Redesigning a minibinder against MraZ

The starting design is a helical minibinder of 84 residues that lays its second and third helices against the transcriptional regulator MraZ from Alphaproteobacteria. All structures and effects on binding here are computed predictions, not measurements.

Target sequence: MSSAVFMGNGASALDGKGRFALPISFRSVLNAHSDEPGSMLVRAEPRRKCITLFGSKQVDFFQAKADETAQIALTRGDDFDPDQAAVDFWSTIKSVTIDSGGRFTLPPAFRRLYGITDGVFIVGGGRFAQIWDPERYLAESPTNPLAVEECEMFLEELRSKREGRA

Starting binder: MTVEDYFEIAEAFFDYYEAEFEKGATEELLEEFQEESSELVREVDEFLEENLTEEEYDEYEAEFLAYMNGRYNATIRLYQRLRQ

A model of the two together, with the target as the first chain:
Amino acid sequence: MSSAVFMGNGASALDGKGRFALPISFRSVLNAHSDEPGSMLVRAEPRRKCITLFGSKQVDFFQAKADETAQIALTRGDDFDPDQAAVDFWSTIKSVTIDSGGRFTLPPAFRRLYGITDGVFIVGGGRFAQIWDPERYLAESPTNPLAVEECEMFLEELRSKREGRA
Amino acid sequence: MTVEDYFEIAEAFFDYYEAEFEKGATEELLEEFQEESSELVREVDEFLEENLTEEEYDEYEAEFLAYMNGRYNATIRLYQRLRQ
């Protein structure tokens, strides 16, 4: 039974063809978490400031969490619409192809929603990972000192590339 | 080197790793395969960018990536079957 998890962090600058690269270790985790190789799922969860990425085998876990949240809302007497909850879950997920170099293109709507331009910072979360614009990541005042340091180092590299192009 | 040479190199690359996985499908070999596949893709991209027009580059990149992706994914499926 696989115990592969997304751990650690990675970063990727946009290449000349509009692609980002996954950390090598995250590719192995996706292979273990996916029914078929060559793709991953990305989710644009409402109110979240980052993209969630995960393999297809993890869909049941995330759906169960959504059902638990719905049960809590019902317990509090909140209005709950199960059809709308299903729409909010499934319509926010897209499949993204990962090529043999570990590279992927984010859907344009995802880049626009999350402010992603020329770089991503990718944070492991166990069953999933998060894809962040590096400046937005730091603006959320994260408490993980290793990830903050790595993100700041990456952002310095991005800024240097931007200035060299100018 | 030519574009056809890179197709031959890619074919040999995947044939080699498929054979090695049949001998013993370890996580270490998978990591090596993933690293080497990424290096091959980067080498091909660089060759195409330096030697072809933008239109030729786009056409051959699409052909190479389709081949590479198909073989890469098949190799991952083989690995997964052998690990069961």
């Amino acid at each position: 039974m696989s115990s592969a998890v997304f751990m650690g962090n990675g970063a990727s600058a946009l290449d000349g063809k509009g692609r980002f690269a996954l950390p090598i270790s995250f590719r192995s985790v996706l292979n273990a978490h996916s029914d078929e190789p060559g793709s991953m799922l990305v989710r644009a969860e409402p109110r979240r400031k980052c993209i969630t990425l995960f393999g297809s085998k993890q869909v049941d876990f995330f759906q169960a969490k959504a059902d638990e949240t719905a049960q809590i809302a019902l317990t509090r007497g909140d209005d709950f619409d199960p059809d709308q909850a299903a729409v909010d879950f499934w319509s926010t997920i897209k499949s993204v192809t990962i090529d043999s170099g570990g590279r992927f293109t984010l859907p344009p709507a995802f880049r626009r929603l999350y402010g992603i331009t020329d770089g991503v910072f990718i944070v492991g979360g166990g069953r999933f990972a998060q894809i962040w614009d590096p400046e937005r990541y730091l603006a959320e005042s994260p408490t993980n000192p290793l990830a903050v340091e790595e993100c700041e180092m990456f952002l310095e590299e991005l800024r240097s590339k931007r200035e060299g192009r100018a | 080197m030519t574009v056809e040479d890179y197709f031959e190199i890619a074919e040999a690359f995947f044939d080699y790793y498929e054979a090695e996985f049949e001998k013993g499908a370890t996580e270490e070999l998978l990591e090596e395969f993933q690293e080497e596949s990424s290096e091959l893709v980067r080498e091909v991209d660089e060759f195409l960018e330096e030697n072809l027009t933008e239109e030729e580059y786009d056409e051959y990149e699409a052909e190479f990536l389709a081949y590479m992706n198909g073989r890469y994914n098949a190799t991952i499926r083989l690995y997964q079957r052998l690990r069961q």

Binder helix 2 runs past the target's helical residues Ile24, Arg27, Ser28 and Asn31. Helix 3 reaches from target Lys17 to the loop carrying Glu36 and Pro37. Both helices meet the target loop around Ser100, and both offer acidic side chains to a basic patch formed by target Lys17, Arg19 and Arg103. Each step makes one replacement in the incumbent, the best design so far.

Problem. Binder Tyr72, in helix 3, rests against target Ser100. Is Y72A a predicted upgrade over the incumbent for binding?

Solution. No, it is a large predicted downgrade, so Tyr72 stays. The variant cannot be placed reliably on the target. The ring probably gives the loop a supporting surface that a methyl group cannot supply.

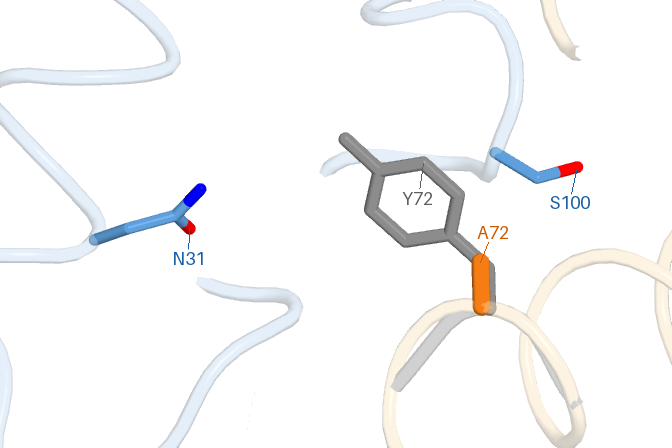
Y72A near target Asn31 and Ser100, with the old side chain gray, the new one orange and target residues blue. Throughout, dashed lines are the polar contacts of just the one model drawn; only those that persist from model to model count as bonds in the text.

Problem. Binder Arg77, in helix 3, forms a salt bridge with target Glu36 and lies against Pro37. Does R77I bring about stronger predicted binding?

Solution. No, modelled binding weakens, and Arg77 stays. Isoleucine finds no lasting partner, the binder shifts, and helix 2 loses polar contacts with target Ser28, Gly101 and Arg19. The charge pair may help hold the whole binder in register.

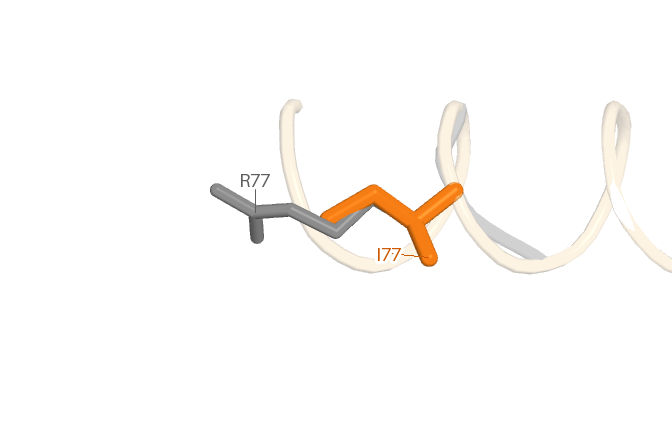
R77I, with the old binder laid onto the new pose.

Problem. Binder Gln34, in helix 2, leans on target Arg27 and hydrogen-bonds to Ser28 and Asn31. Is the Q34M variant predicted to be a tighter or a looser binder?

Solution. Tighter, by prediction, and it becomes the incumbent. Met34 fits against target Arg27 and Ser28. Binder Glu31 gains a hydrogen bond to target Ser28, and binder Gln80 to target Asn31, which loses touch with binder Ile76. A flexible nonpolar chain seems to suit this helix face while other residues handle the hydrogen bonding.

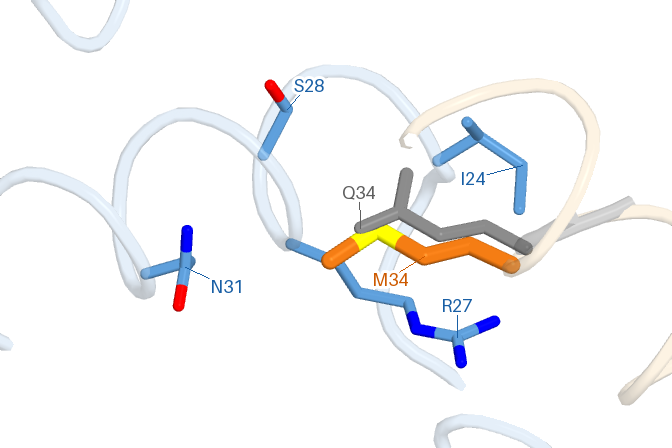
Q34M beside target Ile24, Arg27, Ser28 and Asn31.

Problem. Binder Leu65, in helix 3, sits against target Asp99. Is L65N likely to hurt the interaction?

Solution. Yes, it likely does, so leucine remains. Asn65 only grazes target Arg19 and Arg103, and binder Glu31 loses its hydrogen bond to target Ser28. The amide apparently gives up packing without finding a firm polar partner.

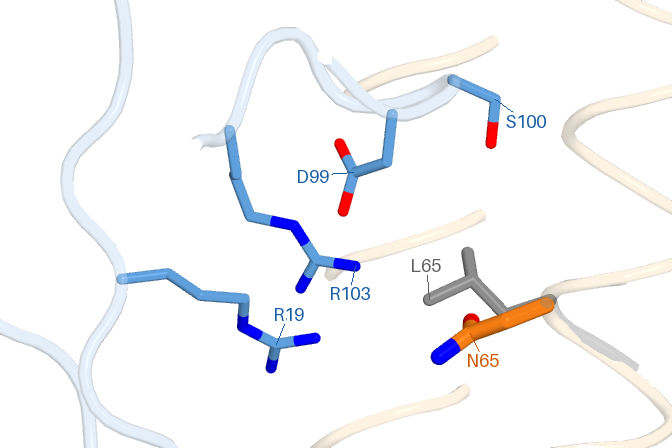
L65N among target Arg19, Asp99, Ser100 and Arg103.

Problem. Binder Met68, in helix 3, presses against target Ser100. Is the M68L variant expected to bind more strongly or more weakly than the incumbent?

Solution. Far more weakly in the prediction, and it is dropped. Leu68 hardly reaches target Ser100. The binder moves, gaining contacts with target Pro37 and Asp99 while its Met34 leaves target Arg27 and Ser28. Although both side chains are hydrophobic, branched leucine may not fit where slender methionine does.

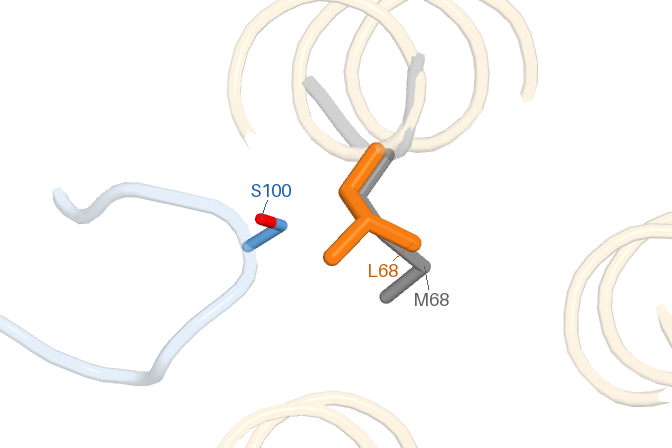
M68L near target Ser100, with the old binder laid onto the new pose.

Problem. M68R puts a long, positively charged side chain in place of that same methionine beside target Ser100. Is it a predicted upgrade?

Solution. No, it is a large computed downgrade, and Met68 stays. No dependable arrangement of the complex emerges, so contacts cannot explain the result. A bulky charged group may be hard to accommodate against this loop.

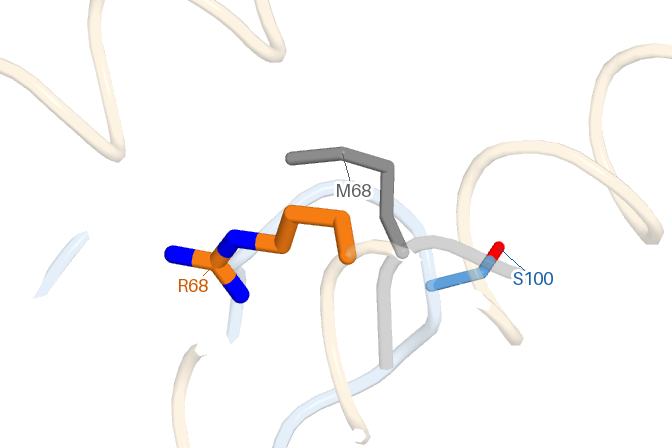
M68R beside target Ser100.

Problem. Binder Glu61, in helix 3, forms a salt bridge with target Arg19. Does E61Q bring about stronger modelled binding?

Solution. No, predicted binding weakens sharply, and glutamate is retained. The binder's position becomes uncertain. Glutamine has nearly the same shape but is neutral, which suggests that the negative charge matters here.

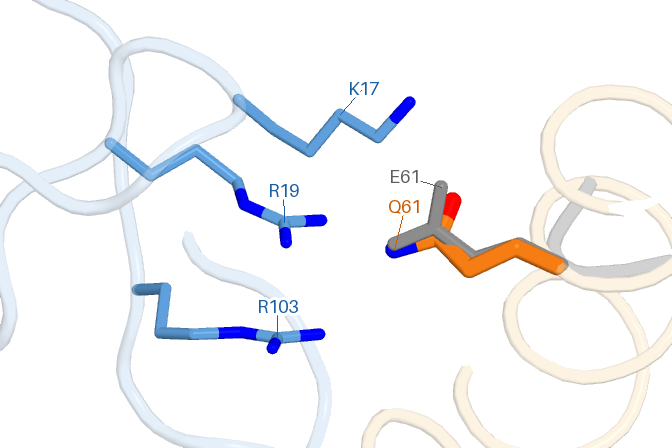
E61Q near target Lys17, Arg19 and Arg103.

Problem. Binder Gln80, near the end of helix 3, hydrogen-bonds to target Asn31. Relative to the incumbent, is Q80N modelled as tighter or looser?

Solution. It is modelled as tighter, and Q80N is carried forward with Q34M. Asn80 keeps the hydrogen bond, while binder Leu30 comes to rest on target Ser28. The shorter amide may let the surfaces settle closer together.

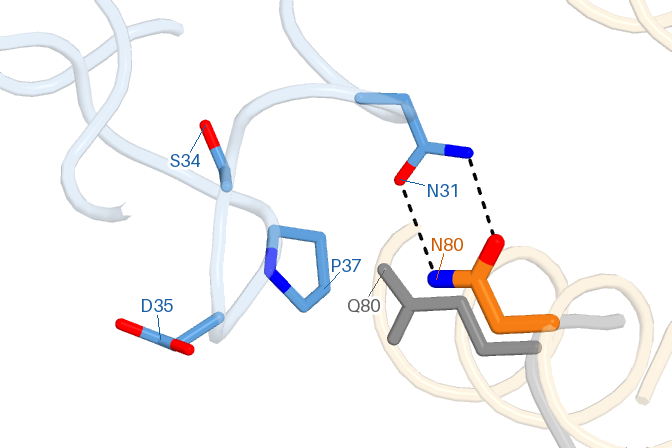
Q80N beside target Asn31, Ser34, Asp35 and Pro37.

Problem. M68Y introduces an aromatic ring where binder Met68 meets target Ser100. Would you expect it to hurt the interaction?

Solution. Yes, it likely hurts a great deal, and the incumbent stands. Tyr68 still contacts target Ser100, and binder Tyr57 gains a hydrogen bond to target Lys17. However, binder Glu35 parts from target Ile24, and binder Ser38 from target Gly101. The ring may wedge helix 2 away.

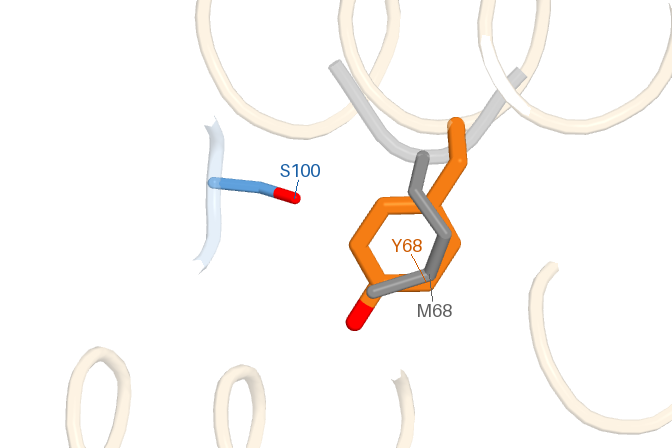
M68Y beside target Ser100.

Problem. Binder Met34 lies against target Arg27 and Ser28, and M34Q restores the original glutamine. Is this variant a stronger or weaker predicted binder?

Solution. Weaker, as computed, so methionine stays. Gln34 touches target Arg27 and makes backbone-mediated hydrogen bonds with it and Ser28, but binder Glu31 loses contact with target Ile24. Again, nonpolar packing seems worth more here than hydrogen bonding.

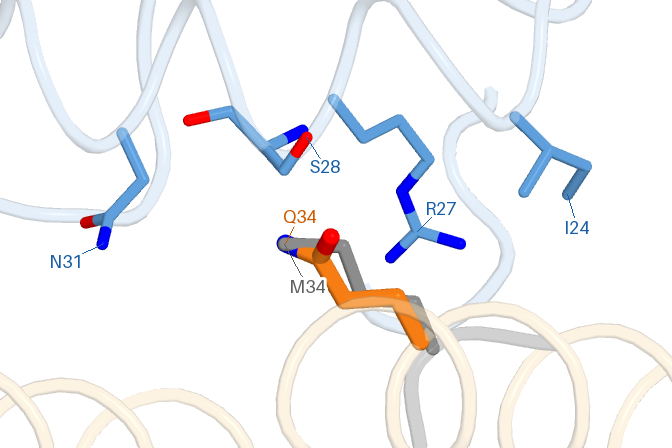
M34Q beside target Ile24, Arg27, Ser28 and Asn31.

Problem. M68S exchanges the binder methionine resting on target Ser100 for a small polar residue. Is it a predicted upgrade over the incumbent?

Solution. Yes, it is a predicted upgrade, and it joins Q34M and Q80N. Ser68 hydrogen-bonds to target Ser100, while binder Glu61 trades a salt bridge with target Lys17 for one with Arg103. A plausible reading is that this site is cramped: pliable, neutral methionine is tolerated, leucine, arginine and tyrosine fit poorly, and serine both fits and finds a partner.

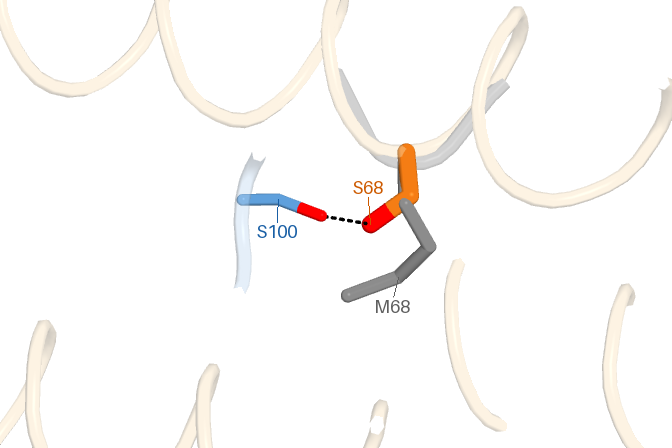
M68S beside target Ser100.

Problem. Binder Glu27, early in helix 2, only brushes target Ser28. Does E27D bring about stronger computed binding?

Solution. No, predicted binding roughly matches the incumbent, which is kept. Asp27 makes only glancing contact with target Ser2. Shortening a side chain at the rim probably changes little because it contributes little.

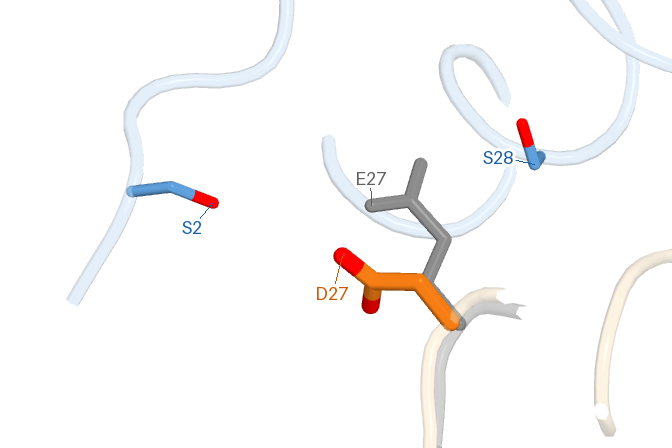
E27D near target Ser2 and Ser28.

Problem. Binder Asp45, in helix 2, forms salt bridges with target Arg19 and Arg103. Is the D45S variant predicted to bind more tightly or more loosely?

Solution. Neither; predicted affinity is about the same, and Asp45 stays. Ser45 hydrogen-bonds to target Arg103. That may suffice because binder Glu61 already offers both arginines a negative charge.

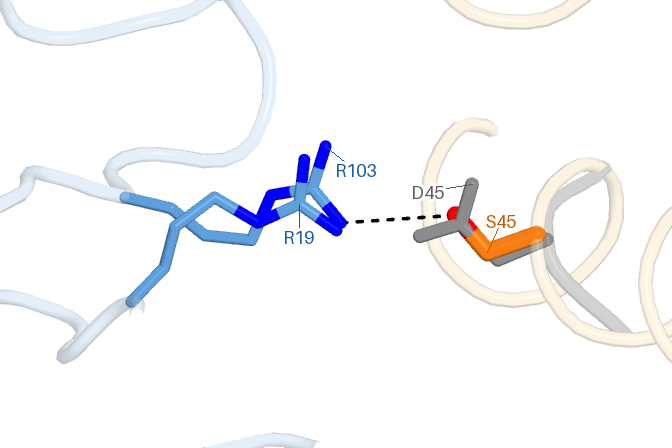
D45S beside target Arg19 and Arg103.

Problem. Binder Glu61 now pairs with target Arg19 and Arg103. Is E61S likely to harm the interaction?

Solution. Yes, the expected harm is large, and Glu61 remains. As with glutamine, the binder has no well-defined placement. Neutral residues of different sizes both fare badly, strengthening the inference that this position needs its charge.

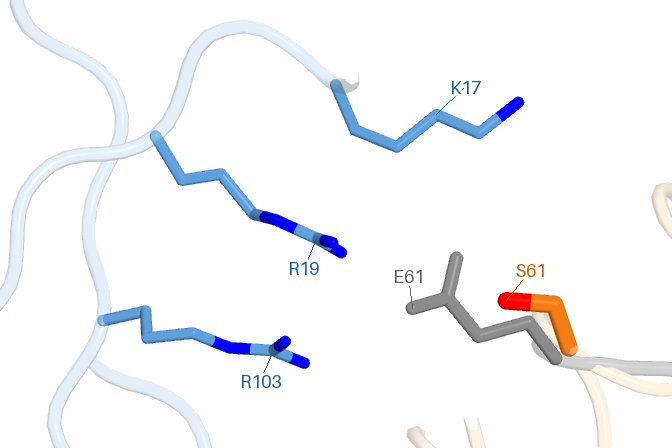
E61S near target Lys17, Arg19 and Arg103.

Problem. E27H puts an imidazole ring where binder Glu27 skims target Ser28. Is the variant a stronger or weaker binder in the prediction?

Solution. Neither; it is predicted to be about on par, and the incumbent is unchanged. His27 also just skims target Ser28, consistent with a position too peripheral for its chemistry to matter much.

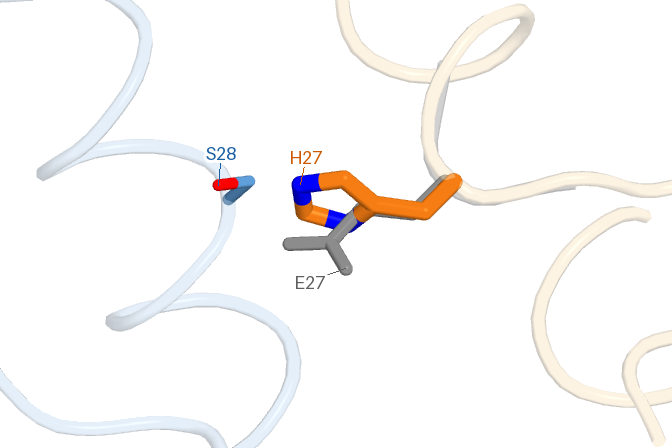
E27H near target Ser28.

The best design overall carries Q34M, M68S and Q80N, and its predicted binding is far better than that of the start, with a confidently modelled interface.

Final binder: MTVEDYFEIAEAFFDYYEAEFEKGATEELLEEFMEESSELVREVDEFLEENLTEEEYDEYEAEFLAYSNGRYNATIRLYNRLRQ

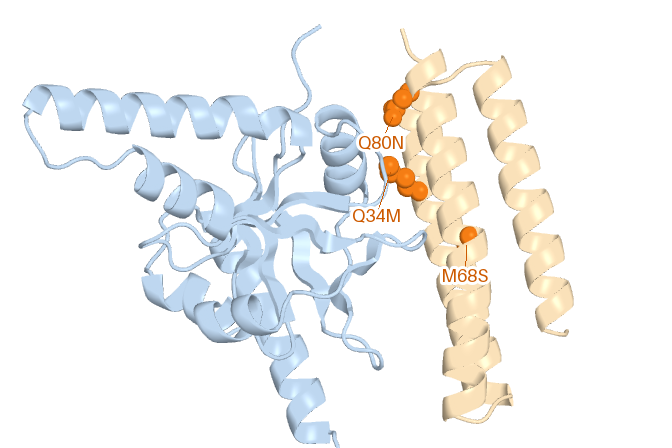
The final complex, with the target pale blue, the binder pale orange and side chains that differ from the start as orange spheres.

The predictions favor a binder that closely cradles the target's Ser100 loop. On the binder, that means an aromatic ring at 72, a small hydroxyl at 68 and leucine rather than asparagine at 65. Binder Ser37, Ser38, Val41 and Asn69 also line this loop, though no step tests them. Against the target helix, the predictions favor flexible, nonpolar methionine at 34 and a short amide at 80.

They also favor specific charge pairs: binder Glu61 facing target Arg19 and Arg103, and binder Arg77 facing target Glu36. Binder position 45 tolerates serine, and 27 accepts aspartate or histidine. The changes to avoid, by these predictions, are neutralizing 61, stripping the ring from 72, trading the charge at 77 for a hydrophobic group, and putting a branched, aromatic or long charged side chain at 68.